The site on this NadR-like protein from Desulfovibrionaceae poses a problem of mixed chemistry: its helices set aromatic and aliphatic side chains beside charged ones. A nanobody must cover the greasy parts without burying a charge that has no partner. All structures and effects here come from a predictive model, and real binding may differ.

Target: MPTRIVILGSESTGKTTLAIKLAEYFKVDFAKEYLREYFEMKNGILTIDDAIPIAMGQLENERLLEKKGYAPLICDTDIISSIVYSKYYFGKCPAWIEDQFSKRSRTHYLLCDIDVPWVADGQRDKPEKREHMQNLFLNELRARNMSFDIISGDIETRLEKSVSIISDL

Starting nanobody: QVQLVESGGGLVQAGGSLRLSCAASGSTSSILPMGWYRQAPGKERELVAAILISDGLAYYADSVKGRFTISRDNAKNTVYLQMNSLKPEDTAVYYCAALNLITAPHYWGQGTQVTVSS

The two are predicted to dock like this:
Amino acid sequence: MPTRIVILGSESTGKTTLAIKLAEYFKVDFAKEYLREYFEMKNGILTIDDAIPIAMGQLENERLLEKKGYAPLICDTDIISSIVYSKYYFGKCPAWIEDQFSKRSRTHYLLCDIDVPWVADGQRDKPEKREHMQNLFLNELRARNMSFDIISGDIETRLEKSVSIISDL
Amino acid sequence: QVQLVESGGGLVQAGGSLRLSCAASGSTSSILPMGWYRQAPGKERELVAAILISDGLAYYADSVKGRFTISRDNAKNTVYLQMNSLKPEDTAVYYCAALNLITAPHYWGQGTQVTVSS
Repeated sequence: MPTRIVILGSESTGKTTLAIKLAEYFKVDFAKEYLREYFEMKNGILTIDDAIPIAMGQLENERLLEKKGYAPLICDTDIISSIVYSKYYFGKCPAWIEDQFSKRSRTHYLLCDIDVPWVADGQRDKPEKREHMQNLFLNELRARNMSFDIISGDIETRLEKSVSIISDL
Repeated sequence: QVQLVESGGGLVQAGGSLRLSCAASGSTSSILPMGWYRQAPGKERELVAAILISDGLAYYADSVKGRFTISRDNAKNTVYLQMNSLKPEDTAVYYCAALNLITAPHYWGQGTQVTVSS
């Protein structure tokens, strides 16, 4: 069975760019992130049950690619994001999402690093949030004993390392 | 553009059964997950059940698990909700939805009334 390769990272870490490059390299399509900004756009009006449609959309994207038979299966995030964001905004995650995550096929995560040191420029009020969300992803991966690597460098370095990792799996 | 047409609602006594149907049409309707929402008077619309197109993986709200079954006929692009052991608290307008993967809001049908009497 093909290994699921899931690219993770907070906003502006180059996650989608790496997904595109890996899909080009392996001559496959990738499962696009479903409504990743949904929680941000709906802030203050969402309930925990709003996470279900998002998680279903993400699963559908993956399942449609599985039916095409592409290997490896490249995903721009997966439902671990639903778990992290649900916990962050609501303090808990729907049991159905946890159940689906527990039934996932063999997965390896590539966590895109925050390569640029924080620089105070007075115009960004989210540098702590980017780092905080990144730490939440990392902590979730560790707490669940997930298989992962942190991917750093420019896009060509990231691609070369990612291909090497995927080949050894 | 997706169009959804619900049918199968009505009046039924508690303990009875109904089967709702939702026929989907349009250029992207065959690739969207489908679901049923319901809205009782004075309450917010809630997701009742949803089903993936790809392999039929289903979600059920706790209030209906074990009593309702969602299914899909891909050839007819139609989703069904079999509702068994109906209770008065199931009384609501039931809406078919196609879950839009790219943008919110979802595509919605016009709704069908289900009334469960004691």

Numbering is sequential along each chain, not by an antibody scheme. Substitutions are always in the nanobody, and each variant is compared with the baseline, the best design so far.

## Position 52

Problem: What does L52N do in CDR2?

Solution: Predicted binding is reduced. Leu52 lies against the target's Met56, Leu59, Glu60 and Arg63, whereas asparagine keeps only Glu60, to which it hydrogen bonds. The new bond apparently cannot repay the lost nonpolar packing.

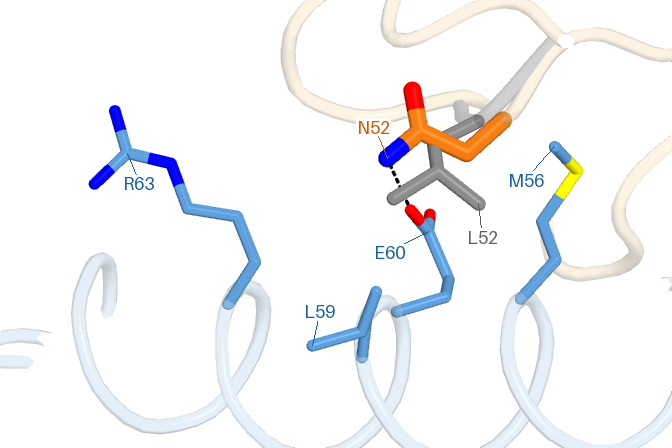
L52N near Met56, Leu59, Glu60 and Arg63, with the old side chain gray, the new one orange and target residues blue. Dashes in these pictures mark polar contacts in a single prediction; the text goes by what most predictions agree on, which may be fewer bonds.

## Positions 100 and 106

Problem: How does N100L+H106W in CDR3 fare?

Solution: Predicted binding is improved, and this becomes the baseline. His106 only grazes the target's Pro53, but tryptophan covers Tyr38, Met41 and Pro53. Leu100 loses the asparagine's backbone hydrogen bond to target Tyr34. The broader ring plausibly supplies the gain, though neither substitution is tested alone.

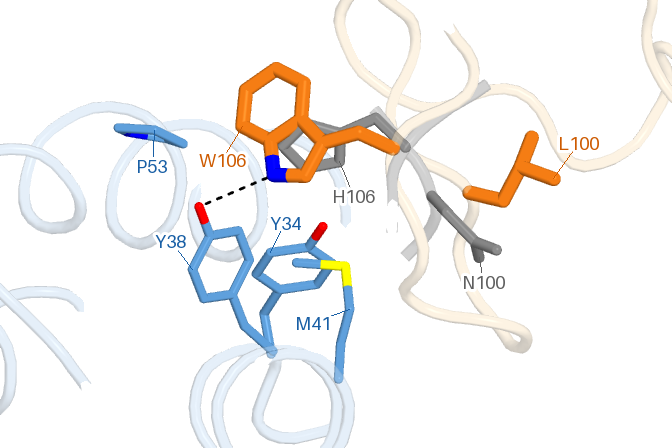
N100L+H106W near Tyr34, Tyr38, Met41 and Pro53.

## Positions 57 and 58

Problem: What follows from L57M+A58G in CDR2?

Solution: The calculation strongly disfavors it. Leu57 rests on the target's Trp96 and Gln100; methionine trades Trp96 for Arg63. Glycine loses Ala58's backbone hydrogen bond to Trp96. Both holds on that ring go together, so the blame cannot be divided.

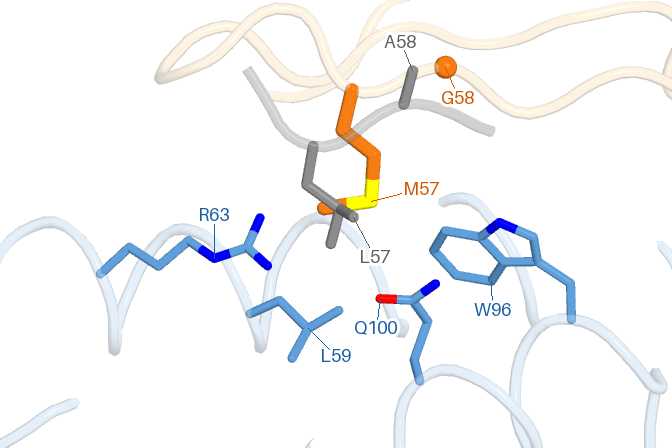
L57M+A58G near Leu59, Arg63, Trp96 and Gln100.

## Position 55

Problem: What happens when D55Q removes a CDR2 charge?

Solution: The variant is predicted to bind worse. Asp55 forms a salt bridge with the target's Arg63, while neutral glutamine finds no lasting partner. The pose shifts, and new framework bonds to target Asp49 and Asp50 do not appear to compensate.

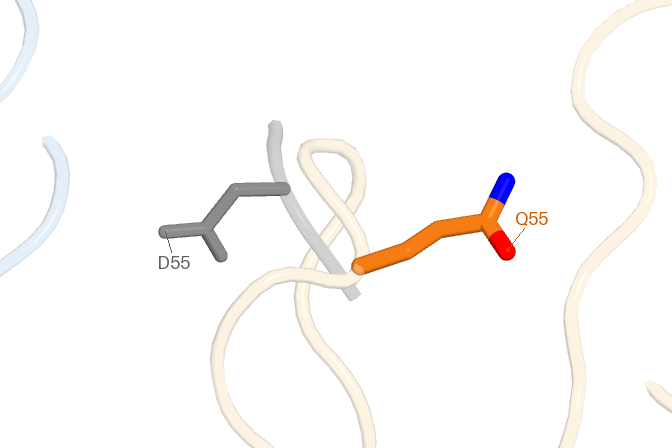
D55Q, with the old binder overlaid on the new pose.

## Position 57

Problem: How does CDR2 respond to L57K?

Solution: Predicted binding is reduced. Lysine gives up leucine's packing on the target's Trp96 and Gln100 and brings a positive charge near its Arg63. Repulsion and lost packing probably both contribute.

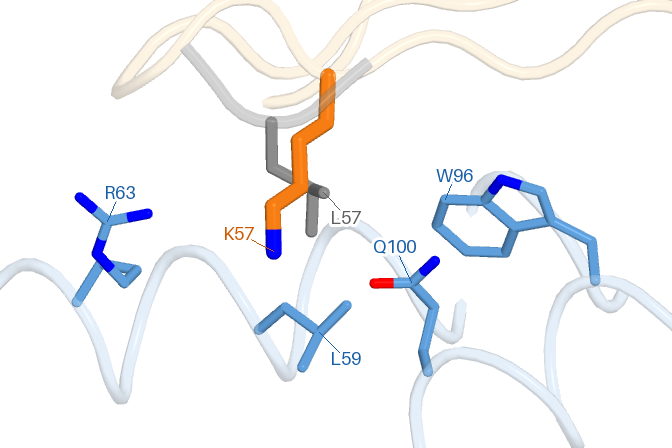
L57K near Leu59, Arg63, Trp96 and Gln100.

## Position 33

Problem: What does P33L do in CDR1?

Solution: The calculation favors it, so it joins N100L+H106W in the baseline. Proline touches the target's Met56 and Glu60; leucine covers Pro53 and Met56, a better nonpolar match. The nanobody's Leu32 also settles onto Met56 and Gly57, which seems to outweigh the contacts CDR2 loses with Leu59 and Glu60.

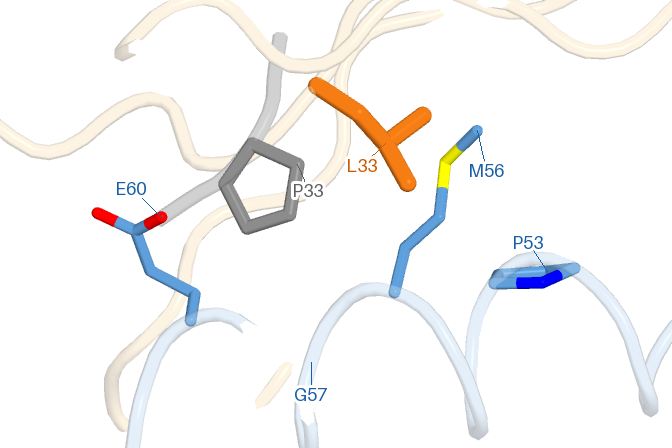
P33L near Pro53, Met56, Gly57 and Glu60.

## Position 104

Problem: What is the effect of A104K in CDR3?

Solution: This variant is predicted to bind worse. Ala104 nestles against the target's Tyr34, Glu37 and Tyr38, whereas lysine merely brushes Met41 and forms no salt bridge with Glu37. The space probably suits a small side chain.

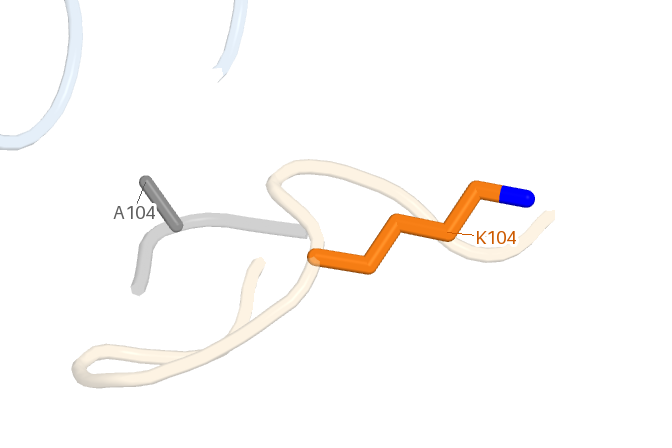
A104K, with the old binder overlaid on the new pose.

## Position 58

Problem: How does A58P in CDR2 compare?

Solution: Predicted binding is essentially unchanged, and alanine stays. Both residues make a backbone hydrogen bond to the target's Trp96, presumably through the carbonyl oxygen, which proline retains.

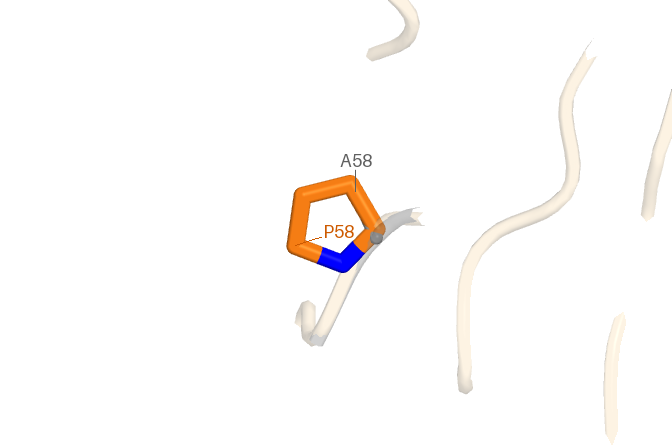
A close-up of A58P.

## Positions 52 and 101

Problem: What comes of L52Y+L101F, in CDR2 and CDR3?

Solution: Predicted binding is greatly reduced. In the baseline, Leu52 meets the target's Met56, and Leu101 its Tyr34 and Glu60. The model cannot place the variant reliably, so crowding by either ring is only a guess.

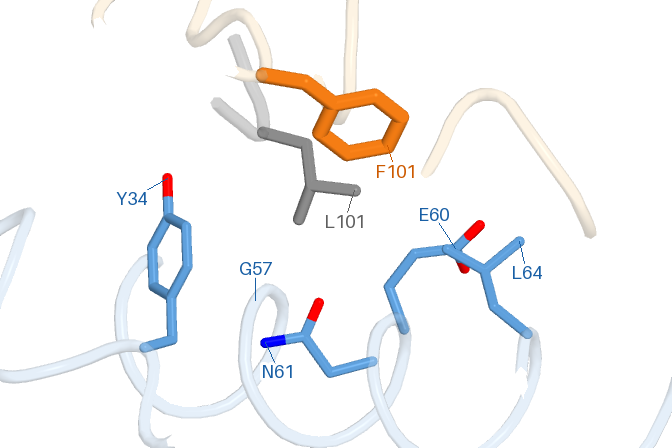
L101F overlaid on the earlier pose, near Tyr34, Gly57, Glu60, Asn61 and Leu64.

## Position 101

Problem: What does L101H do in CDR3?

Solution: The calculation disfavors it. Histidine hardly reaches the target's Tyr34 and Glu60, against which leucine packs, and the nanobody's Ala104 slips off Tyr34. A flat, polar ring seems a poor replacement for the branched hydrocarbon.

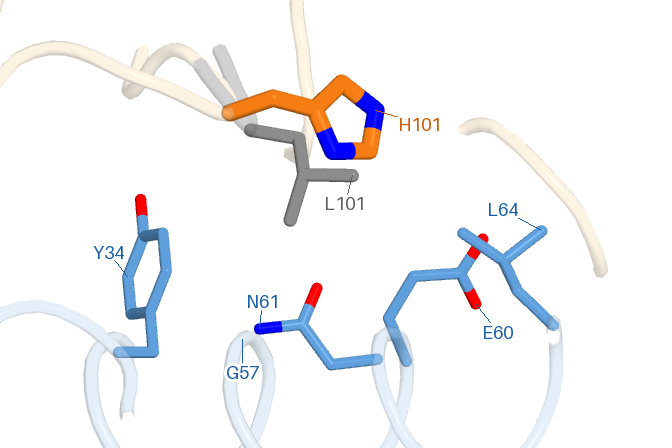
L101H near Tyr34, Gly57, Glu60, Asn61 and Leu64.

## Positions 52 and 54

Problem: How does L52A+S54Y in CDR2 fare?

Solution: It is predicted to bind far worse. Residue 52 leaves the target's Met56 for Glu60. Tyr54 replaces serine's hydrogen bond to Glu60 with a backbone one and packs on Glu60 and Leu64. The nanobody's Asp55 ends up near Glu60, so like charges may compound the loss of Met56 packing.

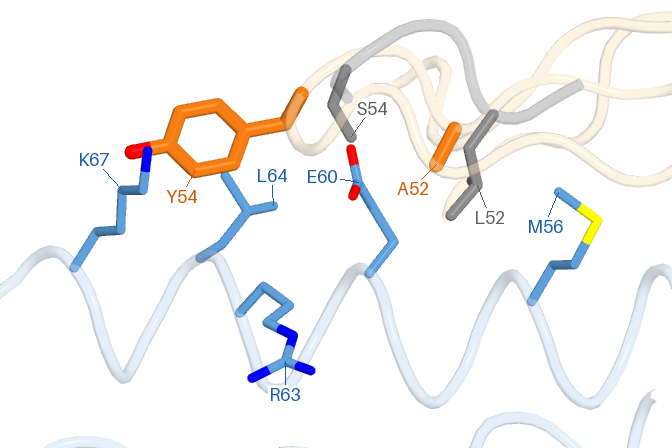
L52A+S54Y near Met56, Glu60, Arg63, Leu64 and Lys67.

## Position 99

Problem: What happens when L99I moves a methyl branch in CDR3?

Solution: Predicted binding is reduced. Leu99 fits against the target's Tyr34, Tyr38 and Pro53, but isoleucine only skims Tyr34, and the nanobody's Leu101 and Ala104 lose that ring too. The two isomers are similarly greasy, so shape is the likely cause.

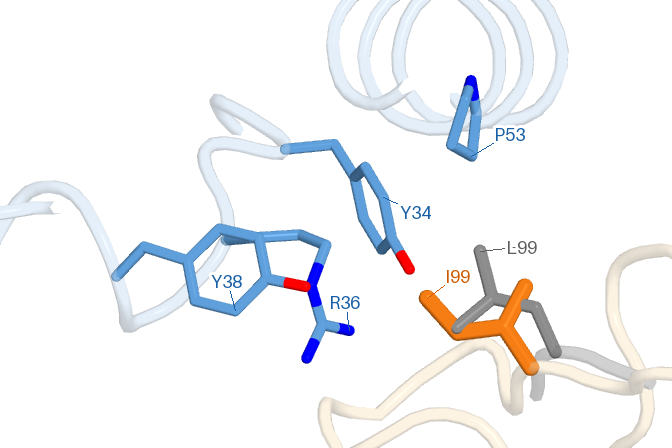
L99I near Tyr34, Arg36, Tyr38 and Pro53.

## Positions 59 and 99

Problem: What results from Y59L+L99I, in CDR2 and CDR3?

Solution: The calculation strongly disfavors the pair. Tyr59 normally spans the target's Ile52 and Trp96, and Leu99 lies on Tyr34, Tyr38 and Pro53. No dependable pose emerges for the variant. L99I alone costs less, suggesting that losing the tyrosine adds to the harm.

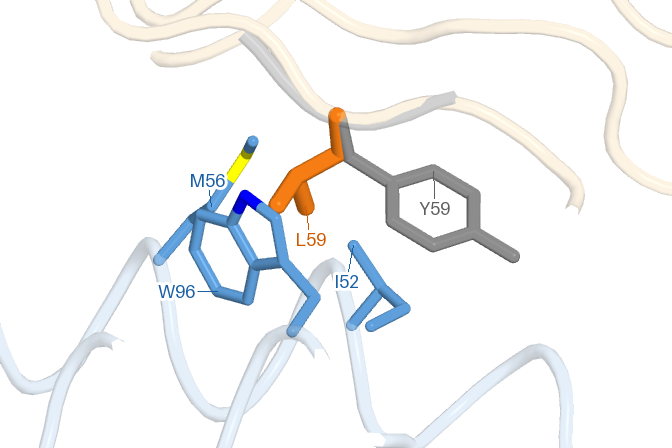
Y59L overlaid on the earlier pose, near Ile52, Met56 and Trp96.

## Positions 52 and 54

Problem: What does L52Y+S54G do in CDR2?

Solution: Predicted binding falls sharply. It replaces the leucine on the target's Met56 and the serine bonded to its Glu60, and the resulting pose is too uncertain to read. Both variants carrying Tyr52 behave this way, which casts suspicion on the ring without isolating it.

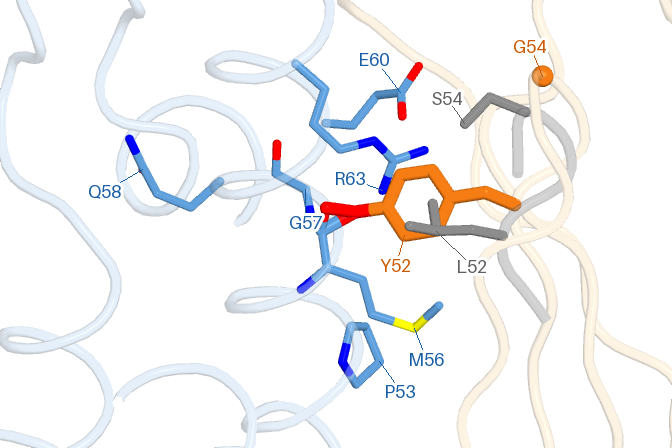
L52Y+S54G near Pro53, Met56, Gly57, Gln58, Glu60 and Arg63.

## Position 33

Problem: How does CDR1 respond to L33G?

Solution: The variant is predicted to bind worse. Glycine has no side chain to cover the target's Pro53 and Met56, the pose shifts, and the nanobody's Leu32 leaves Met56 and Gly57. As with P33L, nonpolar reach here seems to support the neighboring residue too.

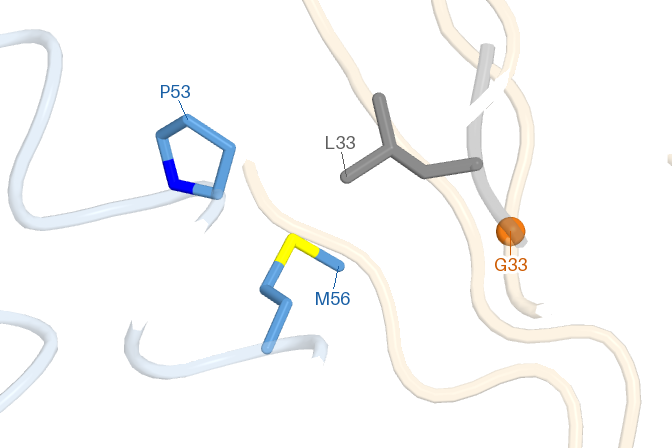
L33G near Pro53 and Met56.

## Positions 54 and 57

Problem: What follows from S54A+L57P in CDR2?

Solution: Predicted binding is much reduced. Alanine lacks the hydroxyl that bonds to the target's Glu60, and proline keeps leucine's contact with Trp96 but not Gln100. In CDR3, Leu101 also loses its packing. Either substitution could be responsible.

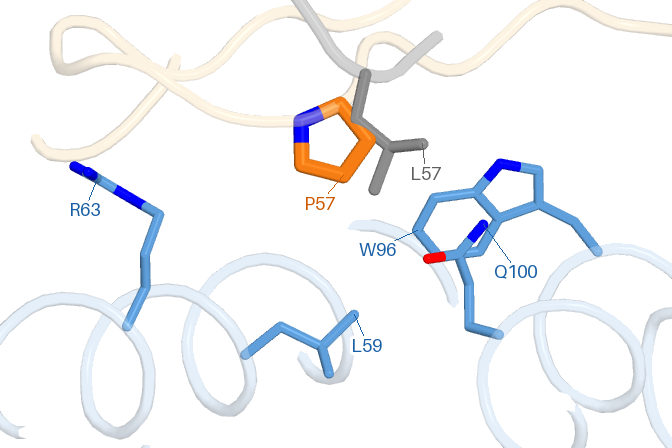
L57P near Leu59, Arg63, Trp96 and Gln100.

## Position 100

Problem: What is the effect of L100Y in CDR3?

Solution: The calculation shows no clear preference, and leucine stays. In the current baseline, Leu100 makes a backbone hydrogen bond to the target's Tyr34, and tyrosine preserves it. The side chain apparently matters little.

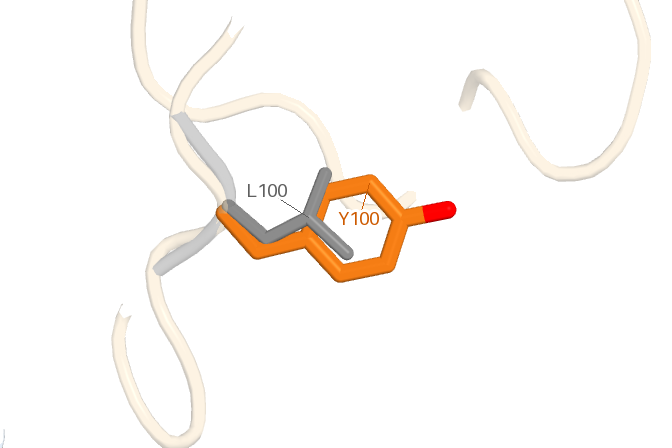
A close-up of L100Y.

## What the target wants

The best design carries P33L+N100L+H106W. It is predicted to bind better than the starting nanobody, with a confidently modelled interface.

Final nanobody: QVQLVESGGGLVQAGGSLRLSCAASGSTSSILLMGWYRQAPGKERELVAAILISDGLAYYADSVKGRFTISRDNAKNTVYLQMNSLKPEDTAVYYCAALLLITAPWYWGQGTQVTVSS

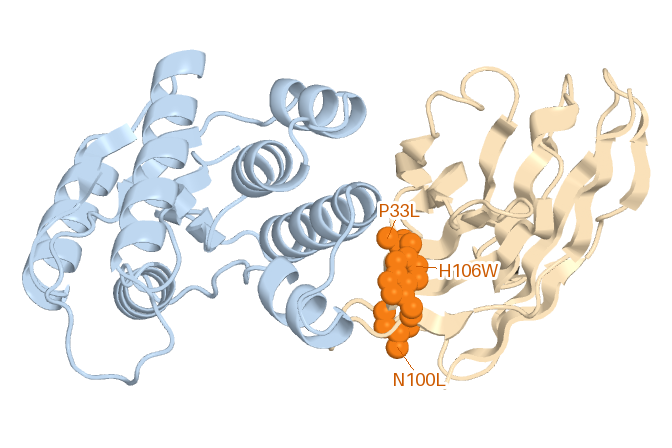
The final complex, with the target pale blue, the binder pale orange and side chains that differ from the start as orange spheres.

The predictions favor well-fitted nonpolar cover of the target's Pro53 and Met56, supplied by the nanobody's Leu32, Leu33 and Leu52. Around target Tyr34, Tyr38 and Met41, they favor leucines at binder positions 99 and 101, a small residue at 104 and, tested only alongside N100L, tryptophan at 106. Leu57 and Tyr59 of the binder hold the target's Trp96.

Polar side chains earn their place in the model where they have partners: binder Asp55 with target Arg63, and probably Ser54 with Glu60. Binder positions 58 and 100 bond through the backbone and tolerate proline and tyrosine, respectively.

The calculation disfavors lysine at 57 or 104, polar replacements at 52 or 101, glycine at 33, loss of the charge at 55 and even isoleucine at 99. Every variant that replaces Leu52 or Leu57 is predicted to bind worse.